The target is a DUF1918 domain-containing protein from Nocardiaceae.

Target sequence: MHAEPGDWLVVKGTIVDTPDDVGQIVEVRQADGGTPYRVRWLRNDHEALLFPGPDAHVVTAADKLKADSHEQSRIAELQQAIARQPQARRA

Starting nanobody, numbered sequentially along the chain: EVQLVESGGGVVQPGGSLRLSCVASRITFGINYMAWYRQTPGNQRDWLATIYPTGKAYYADSVKGRFTVSRDNAKNTVYLQMNSLRPEDTALYYCRDLTTDYWGQGTLVTVSS

Modelled complex:
Amino acid sequence: MHAEPGDWLVVKGTIVDTPDDVGQIVEVRQADGGTPYRVRWLRNDHEALLFPGPDAHVVTAADKLKADSHEQSRIAELQQAIARQPQARRA
Amino acid sequence: EVQLVESGGGVVQPGGSLRLSCVASRITFGINYMAWYRQTPGNQRDWLATIYPTGKAYYADSVKGRFTVSRDNAKNTVYLQMNSLRPEDTALYYCRDLTTDYWGQGTLVTVSS
């Protein structure tokens, strides 16, 4: 596992429909980018030193920005498509 | 090189409400994870809330139920609705882009009895 400060740690949720935990890697002490990482969790702003397990993966800062931008565009397109469907009301 | 500008601060009586705005500019892909912090003189910045790109929000216990964060992705803007304000909410309020680690310059909120 390799990371730099500013990269992201994503831990998959273990329960159906729970969102993944997302943390920002704020410190990497190993010169080769290896673990452990100091991670700030977005859910609560808590920092912890972490040896990530197999349910976690690193996303680079650049890849995370691209992925999130694509998701924002997809959400915007879905919202526009819903707004264009006239008078579809159901109880 | 995201630029963040907060606005909406001012003087309000205890129990009052204010709505803060944070507008992002010089942004390539739109706003991402955004957060609100506040700071009193001589203290660290305290985290208040985080909002995900999808609109999912998380709050510090000290403001949960009184503050609501929201976003308008089309305007690259994040809001902080502050209700039931108390004198201890007096602070400089900052927004932060968590992806790029840029901060706004802050907007002052004063709650005076």

All structures and binding outcomes here were predicted computationally, and none was measured in an experiment.

## Variant 1: G30Y, Y33F, L98F

In the nanobody's CDR1, G30 grazed target Q72, while Y33 packed on target L42 and K64 and hydrogen-bonded to K64. L98 in CDR3 also lay against L42. The variant was a much poorer predicted binder than the starting design, which remained the reference. It had no reliable pose. Removing the Y33 hydroxyl or crowding L42 could have contributed, but the substitutions were not separated.

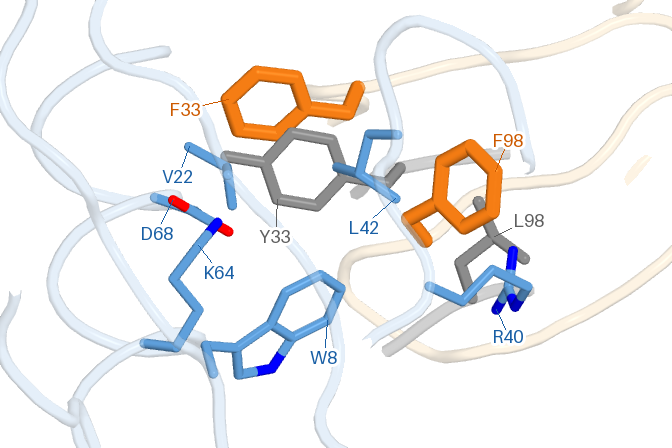
Y33F and L98F near target L42 and K64, with old side chains gray, new ones orange and target residues blue. Throughout, dashed lines are the polar contacts of just the one model drawn; the text follows the consensus of the predictions, so the two can differ.

## Variant 2: N32L

N32 in CDR1 packed against and hydrogen-bonded to D68 on the target's helix. Leucine made a better predicted binder, and this variant became the reference. L32 gave up the hydrogen bond but packed on both D68 and Q72, and binder Y33 gained contact with D68. Covering neighbouring helical turns with a nonpolar side chain was probably worth more than an exposed hydrogen bond.

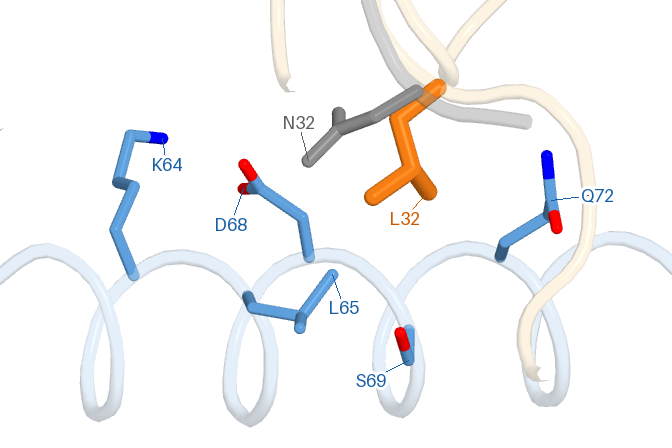
N32L beside target D68 and Q72.

## Variant 3: L32I, R96K, L98S

L32 rested on target D68 and Q72. In CDR3, R96 sat near the like-charged target R40, and L98 packed on target L42 with a backbone hydrogen bond to Q24. This combination was a far poorer predicted binder and could not be placed with confidence. Serine may have left L42 uncovered, though either of the other substitutions could also have mattered.

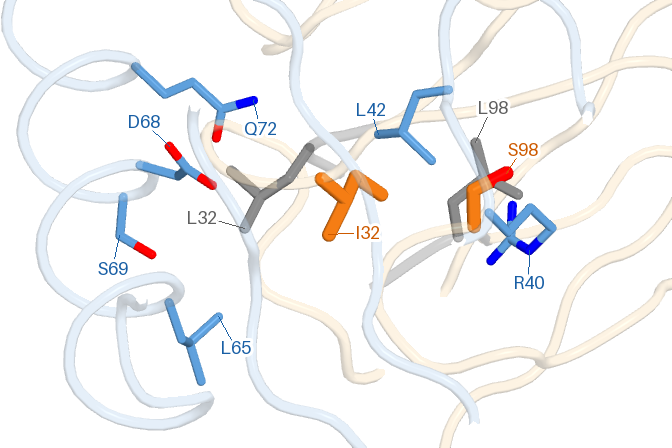
L32I and L98S laid onto the reference pose, near target L42, D68 and Q72.

## Variant 4: G30F, L32V, T99R

G30 only brushed target Q72, L32 packed on D68 and Q72, and T99 in CDR3 skimmed target W8, Q24 and L65. The result was a poorer predicted binder. F30 packed on Q72, and R99 packed on W8 and D68 with a salt bridge to D68. However, the shorter V32 reached only D68, and binder F29 and Y33 lost their packing on S69 and D68, respectively. Those losses may have outweighed the salt bridge.

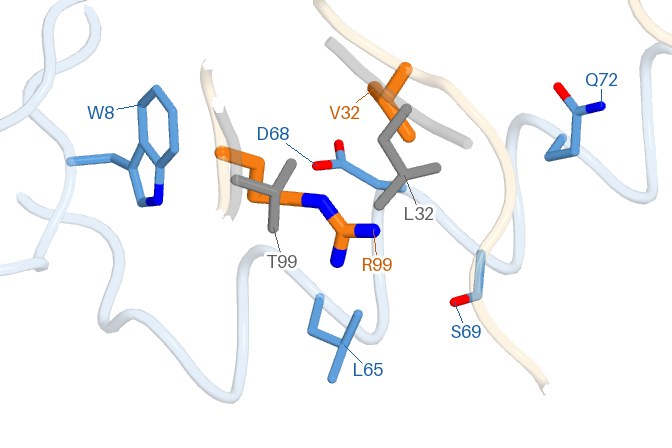
T99R and L32V near target W8, D68 and Q72.

## Variant 5: G30R, K56Y, D101N

G30 made only glancing contact with target Q72, and neither K56 in CDR2 nor D101 in CDR3 touched the target consistently. A better predicted binder emerged, and all three substitutions entered the reference. R30 hydrogen-bonded to target S73, Y56 packed on the target's loop at T18 and P19, and N101 hydrogen-bonded to target Q24 and R40. Binder Y52 also gained P19, while F29 lost S69. Recruiting three largely idle positions plausibly explained the gain, though their shares were unknown.

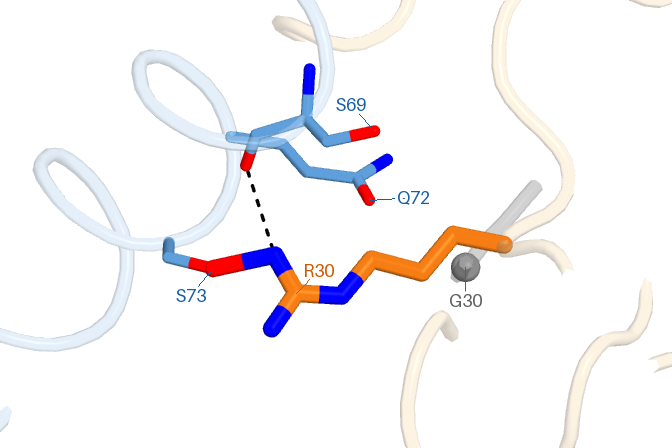
G30R beside target S69, Q72 and S73.

## Variant 6: T50M, P53N, L98V

In CDR2, T50 packed on target L42 and hydrogen-bonded to its backbone, while P53 packed on target Q72 and made a backbone hydrogen bond to it. L98 also touched L42. The variant was a much poorer predicted binder, with no dependable pose. Methionine lacks threonine's hydroxyl and valine is shorter than leucine, so the fit around L42 may have suffered from two sides.

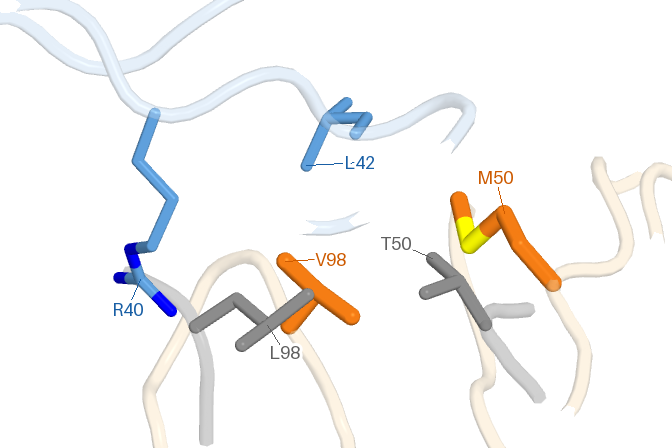
L98V and T50M near target R40 and L42.

## Variant 7: Y33H

Y33 packed on target L42 and D68 and hydrogen-bonded to K64 and D68. With histidine there, the nanobody was a poorer predicted binder. H33 retained only the L42 contact. The smaller ring was probably unable to span from the target's L42 loop to its helix as tyrosine and its hydroxyl had.

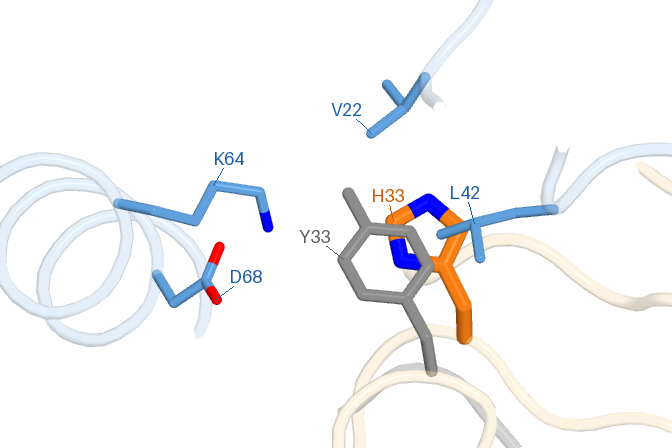
Y33H among target L42, K64 and D68.

## Variant 8: L32Y

In the reference, L32 packed on target D68. Tyrosine gave a poorer predicted binder. Y32 hydrogen-bonded to D68 and packed on D68 and Q72, and binder Y33 gained packing on K64, so the contacts did not explain the decline. As with the original asparagine, a residue that hydrogen-bonded to D68 did less well than leucine.

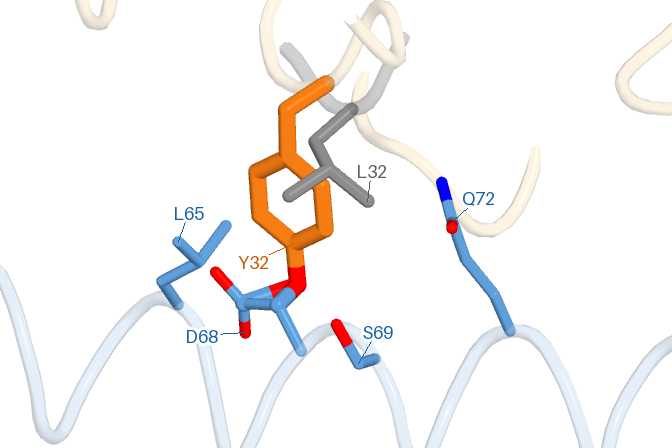
L32Y beside target D68 and Q72.

## Variant 9: T100Y

T100 in CDR3 had no consistent contact with the target. This variant was also a poorer predicted binder than the reference. Y100 packed on and hydrogen-bonded to target D68, and the pose shifted. Binder T28 gained Q72 and I31 gained D68, but L32 lost D68 and N101 lost its hydrogen bonds to Q24 and R40. In this background, tyrosine appeared to reach D68 at the expense of established contacts.

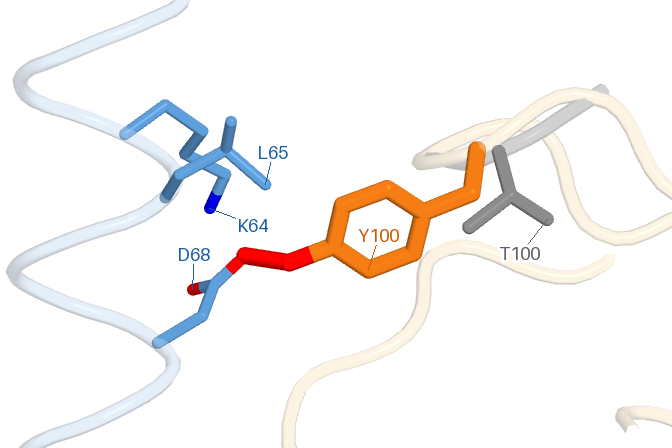
T100Y near target K64, L65 and D68, with the old binder laid onto the new pose.

## Variant 10: L32R, T50L, T99S

L32 lay on target D68, T50 held target L42 by packing and a hydrogen bond to its backbone, and T99 lightly touched W8, Q24 and L65. Together the substitutions produced a far poorer predicted binder whose placement was uncertain. Arginine's potential to pair with D68 did not rescue it. As in variant 6, losing the T50 hydroxyl was a possible but unisolated cause.

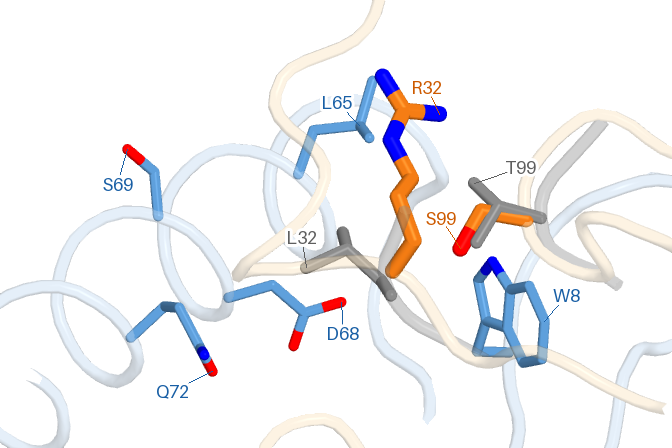
L32R and T99S near target W8, D68 and Q72.

## Variant 11: F29L, R30Y, L98G

F29 in CDR1 packed on target L65, R30 hydrogen-bonded to S73, and L98 packed on L42. The variant was a poorer predicted binder. L29 moved to Q72, while Y30 made a backbone hydrogen bond to Q72 and packed farther along the helix, on I75, A76 and Q79. Binder L32 gained E71. G98 made a backbone hydrogen bond to R40, T50 traded packing on L42 for contacts with R43, and N101 lost its bond to Q24. The new helix contacts apparently did not compensate for uncovering L42.

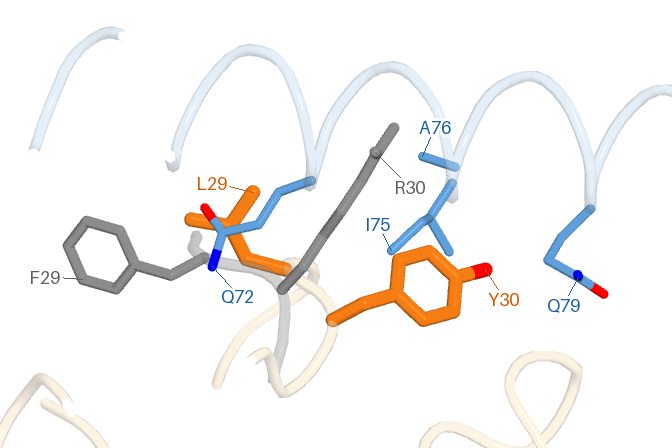
R30Y and F29L near target Q72, I75, A76 and Q79, with the old binder laid onto the new pose.

## Variant 12: L32P, Y56L, Y58F

L32 touched target D68. In CDR2, Y56 covered target T18 and P19, and Y58 covered P19 and R43. These substitutions made a poorer predicted binder. P32 had no stable contact, L56 kept only P19, F58 kept only R43, and binder Y52 lost P19. Binder F29, R30 and Y33 picked up helix contacts, but thinner coverage of the P19 loop and the loss at position 32 probably counted for more.

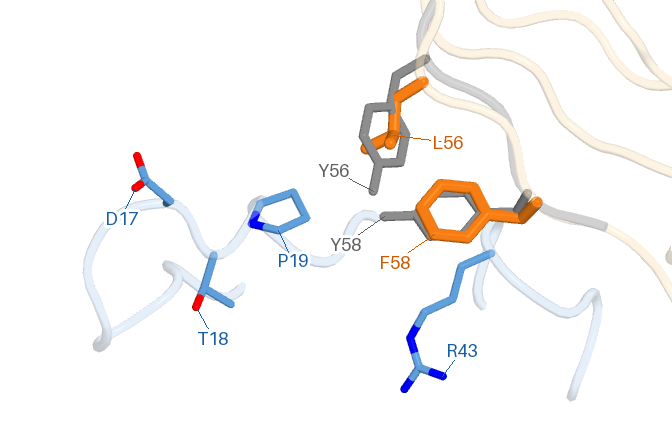
Y56L and Y58F near target T18, P19 and R43.

## Variant 13: L32V, T54A, L98E

L32, T54 in CDR2, and L98 packed on target D68, I75 and L42, respectively. The outcome was a much poorer predicted binder with no trustworthy pose. Placing a charged glutamate beside nonpolar L42 may have been costly, although the other two side chains were shortened at the same time.

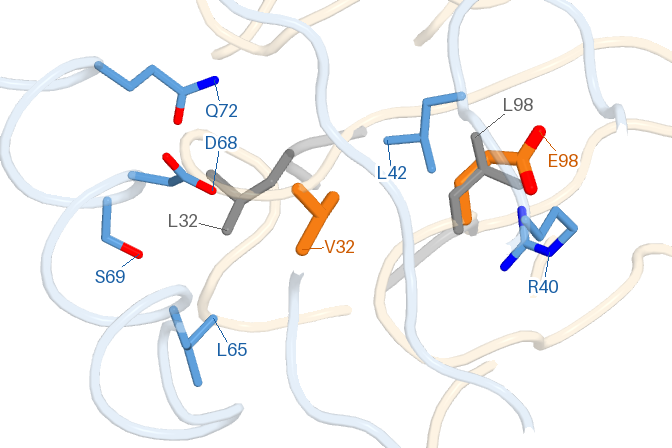
L98E and L32V laid onto the reference pose, near target R40, L42 and D68.

## Variant 14: T28G, T54S, T100Y

T28 in CDR1 and T100 made no regular target contact, while T54 packed on target I75. This variant was a better predicted binder and became the reference, with all three substitutions kept. G28 still made no steady contact, S54 grazed E71 and I75, and Y100 only brushed L65. The gains lay elsewhere: binder R30 added packing on S69 and a hydrogen bond to Q72, and Y33 packed on K64.

T100Y alone had been unfavorable, so its effect probably depended on the accompanying substitutions, or they outweighed it. Glycine's flexibility or the smaller serine may have let CDR1 settle against the helix.

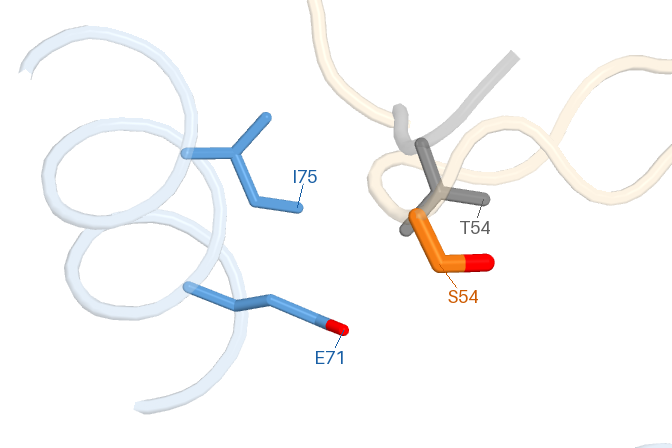
T54S beside target E71 and I75.

## Variant 15: R30G, L32P, Y56L

R30 packed on target S69 and Q72 and hydrogen-bonded to Q72 and S73. L32 packed on D68 and Q72, and Y56 on T18 and P19. The variant was a far poorer predicted binder. G30 merely grazed Q72, P32 kept only D68, and L56 kept only P19. Binder Y52 lost P19, and framework N73 lost contacts with Q72 and I75. Binder F29 and I31 regained helix contacts from the starting design, but these apparently could not offset losses at both the helix and the loop.

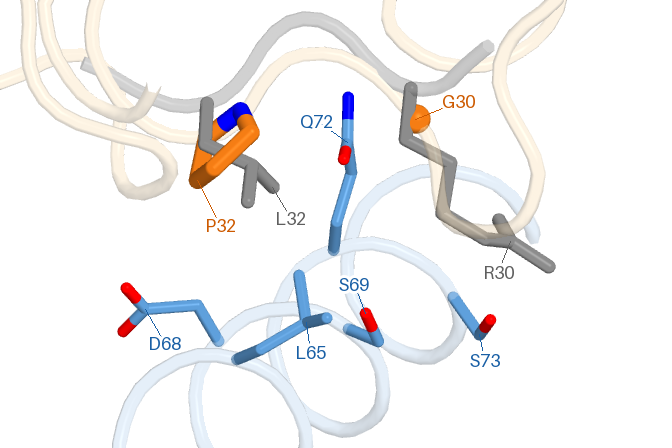
L32P and R30G near target S69, D68, Q72 and S73.

## Variant 16: Y33F, Y52R, P53Y

Y33 packed on target L42, K64 and D68 and hydrogen-bonded to K64. In CDR2, Y52 packed on target P19 and V22, and P53 skimmed D68, E71 and I75. A much poorer predicted binder resulted, without a credible pose. The missing Y33 hydroxyl, a charge facing nonpolar P19 and V22, and extra bulk at position 53 were all possible causes.

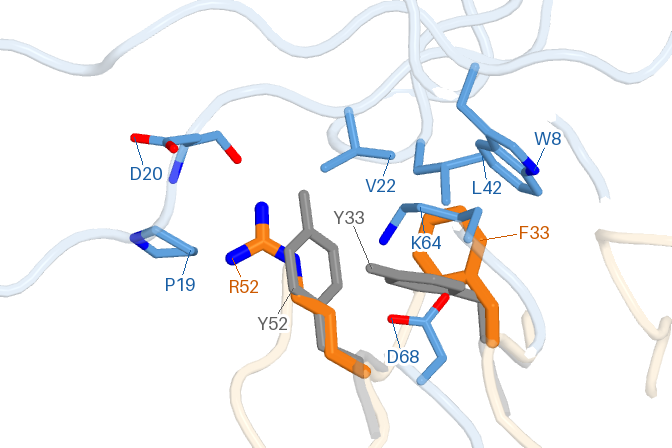
Y33F and Y52R laid onto the reference pose, near target P19, V22, L42 and K64.

## Variant 17: Y58K

Y58 packed against target R43. Lysine alone made the nanobody a far poorer predicted binder. K58 still touched R43, but binder Y56 lost T18 and R30 lost its hydrogen bond to S73. An aromatic ring can lie favorably against arginine, whereas lysine brings a like charge, which probably unsettled the wider interface.

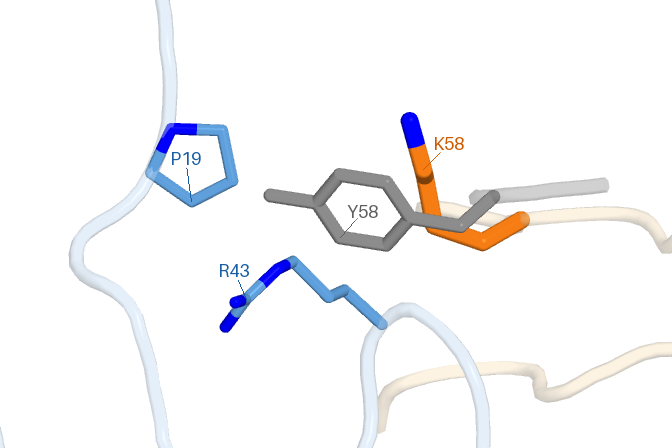
Y58K beside target P19 and R43.

## Variant 18: L32I, R96Y, N101V

L32 packed on target D68 and Q72. R96, though close to target R40, formed a salt bridge with D45, and N101 hydrogen-bonded to Q24 and R40. This was a much poorer predicted binder. I32 reached only D68, Y96 and V101 made no lasting contact, and binder R30 lost its packing on S69 and its bonds to Q72 and S73. Removing CDR3's polar links likely cost more than relieving the repulsion with R40 gained.

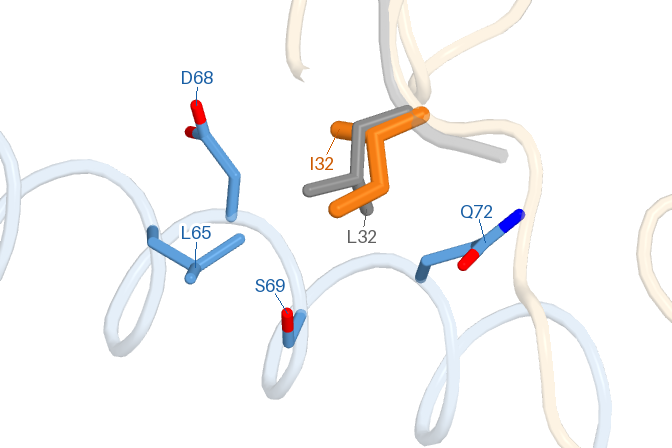
L32I beside target D68 and Q72.

## Variant 19: Y58F, R96W, Y100I

Y58 lay against target R43, R96 paired with D45 near R40, and Y100 lightly touched L65. The variant proved a far poorer predicted binder and had no well-defined pose. Y58F had been compatible with a pose in variant 12, so losing the salt bridge to a bulky tryptophan was a plausible, though unisolated, cause.

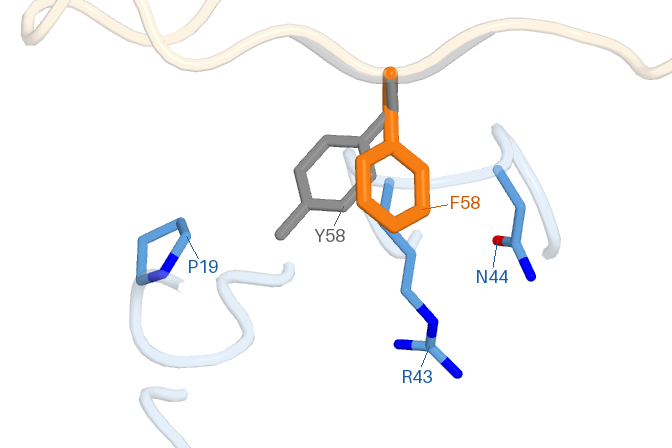
Y58F laid onto the reference pose, near target P19, R43 and N44.

## The resulting design

Variant 14 was the best overall and a far better predicted binder than the start, with a confidently modelled interface. It carried T28G, G30R, N32L, T54S, K56Y, T100Y and D101N.

Final sequence: EVQLVESGGGVVQPGGSLRLSCVASRIGFRILYMAWYRQTPGNQRDWLATIYPSGYAYYADSVKGRFTVSRDNAKNTVYLQMNSLRPEDTALYYCRDLTYNYWGQGTLVTVSS

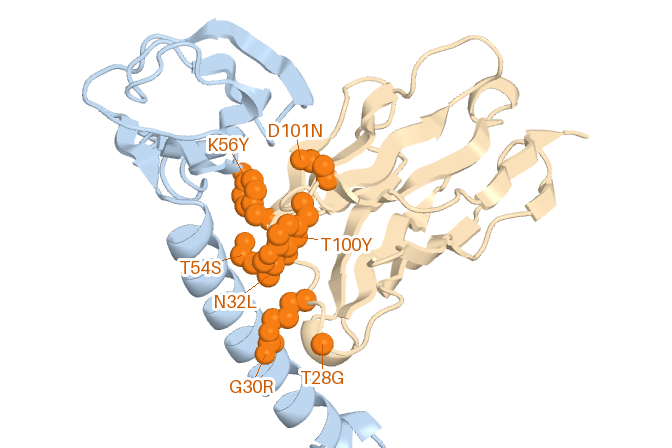
The final complex, with the target pale blue, the binder pale orange and side chains that differ from the start as orange spheres.

## What the predictions favor

Along the target's helix, the predictions favored leucine at binder position 32, over D68 and Q72, and tyrosine at 33, bridging L42 to K64 and D68. Single substitutions supported both. Arginine at 30 supplied a long polar reach to Q72 and S73, though it was introduced alongside other substitutions. Framework N73 and A74 extended the contact toward target Q79 and Q80.

Around target L42 to D45, the favored arrangement kept the hydroxyl of binder T50 and the nonpolar L98 at L42, an aromatic Y58 on R43, and the untested framework residues Y37 and W47. Binder R96 paired with D45, neutral N101 hydrogen-bonded to target Q24 and R40, and tyrosines at 52 and 56 covered target T18, P19 and V22. Every variant that replaced T50, R96 or L98 was a poorer predicted binder, but always with other substitutions present.

The predictions argued against a positive charge facing target R43, a shorter side chain at binder position 33, and trading established packing for a new bond to D68. Small residues at binder positions 28 and 54 and tyrosine at 100 were supported only as a set.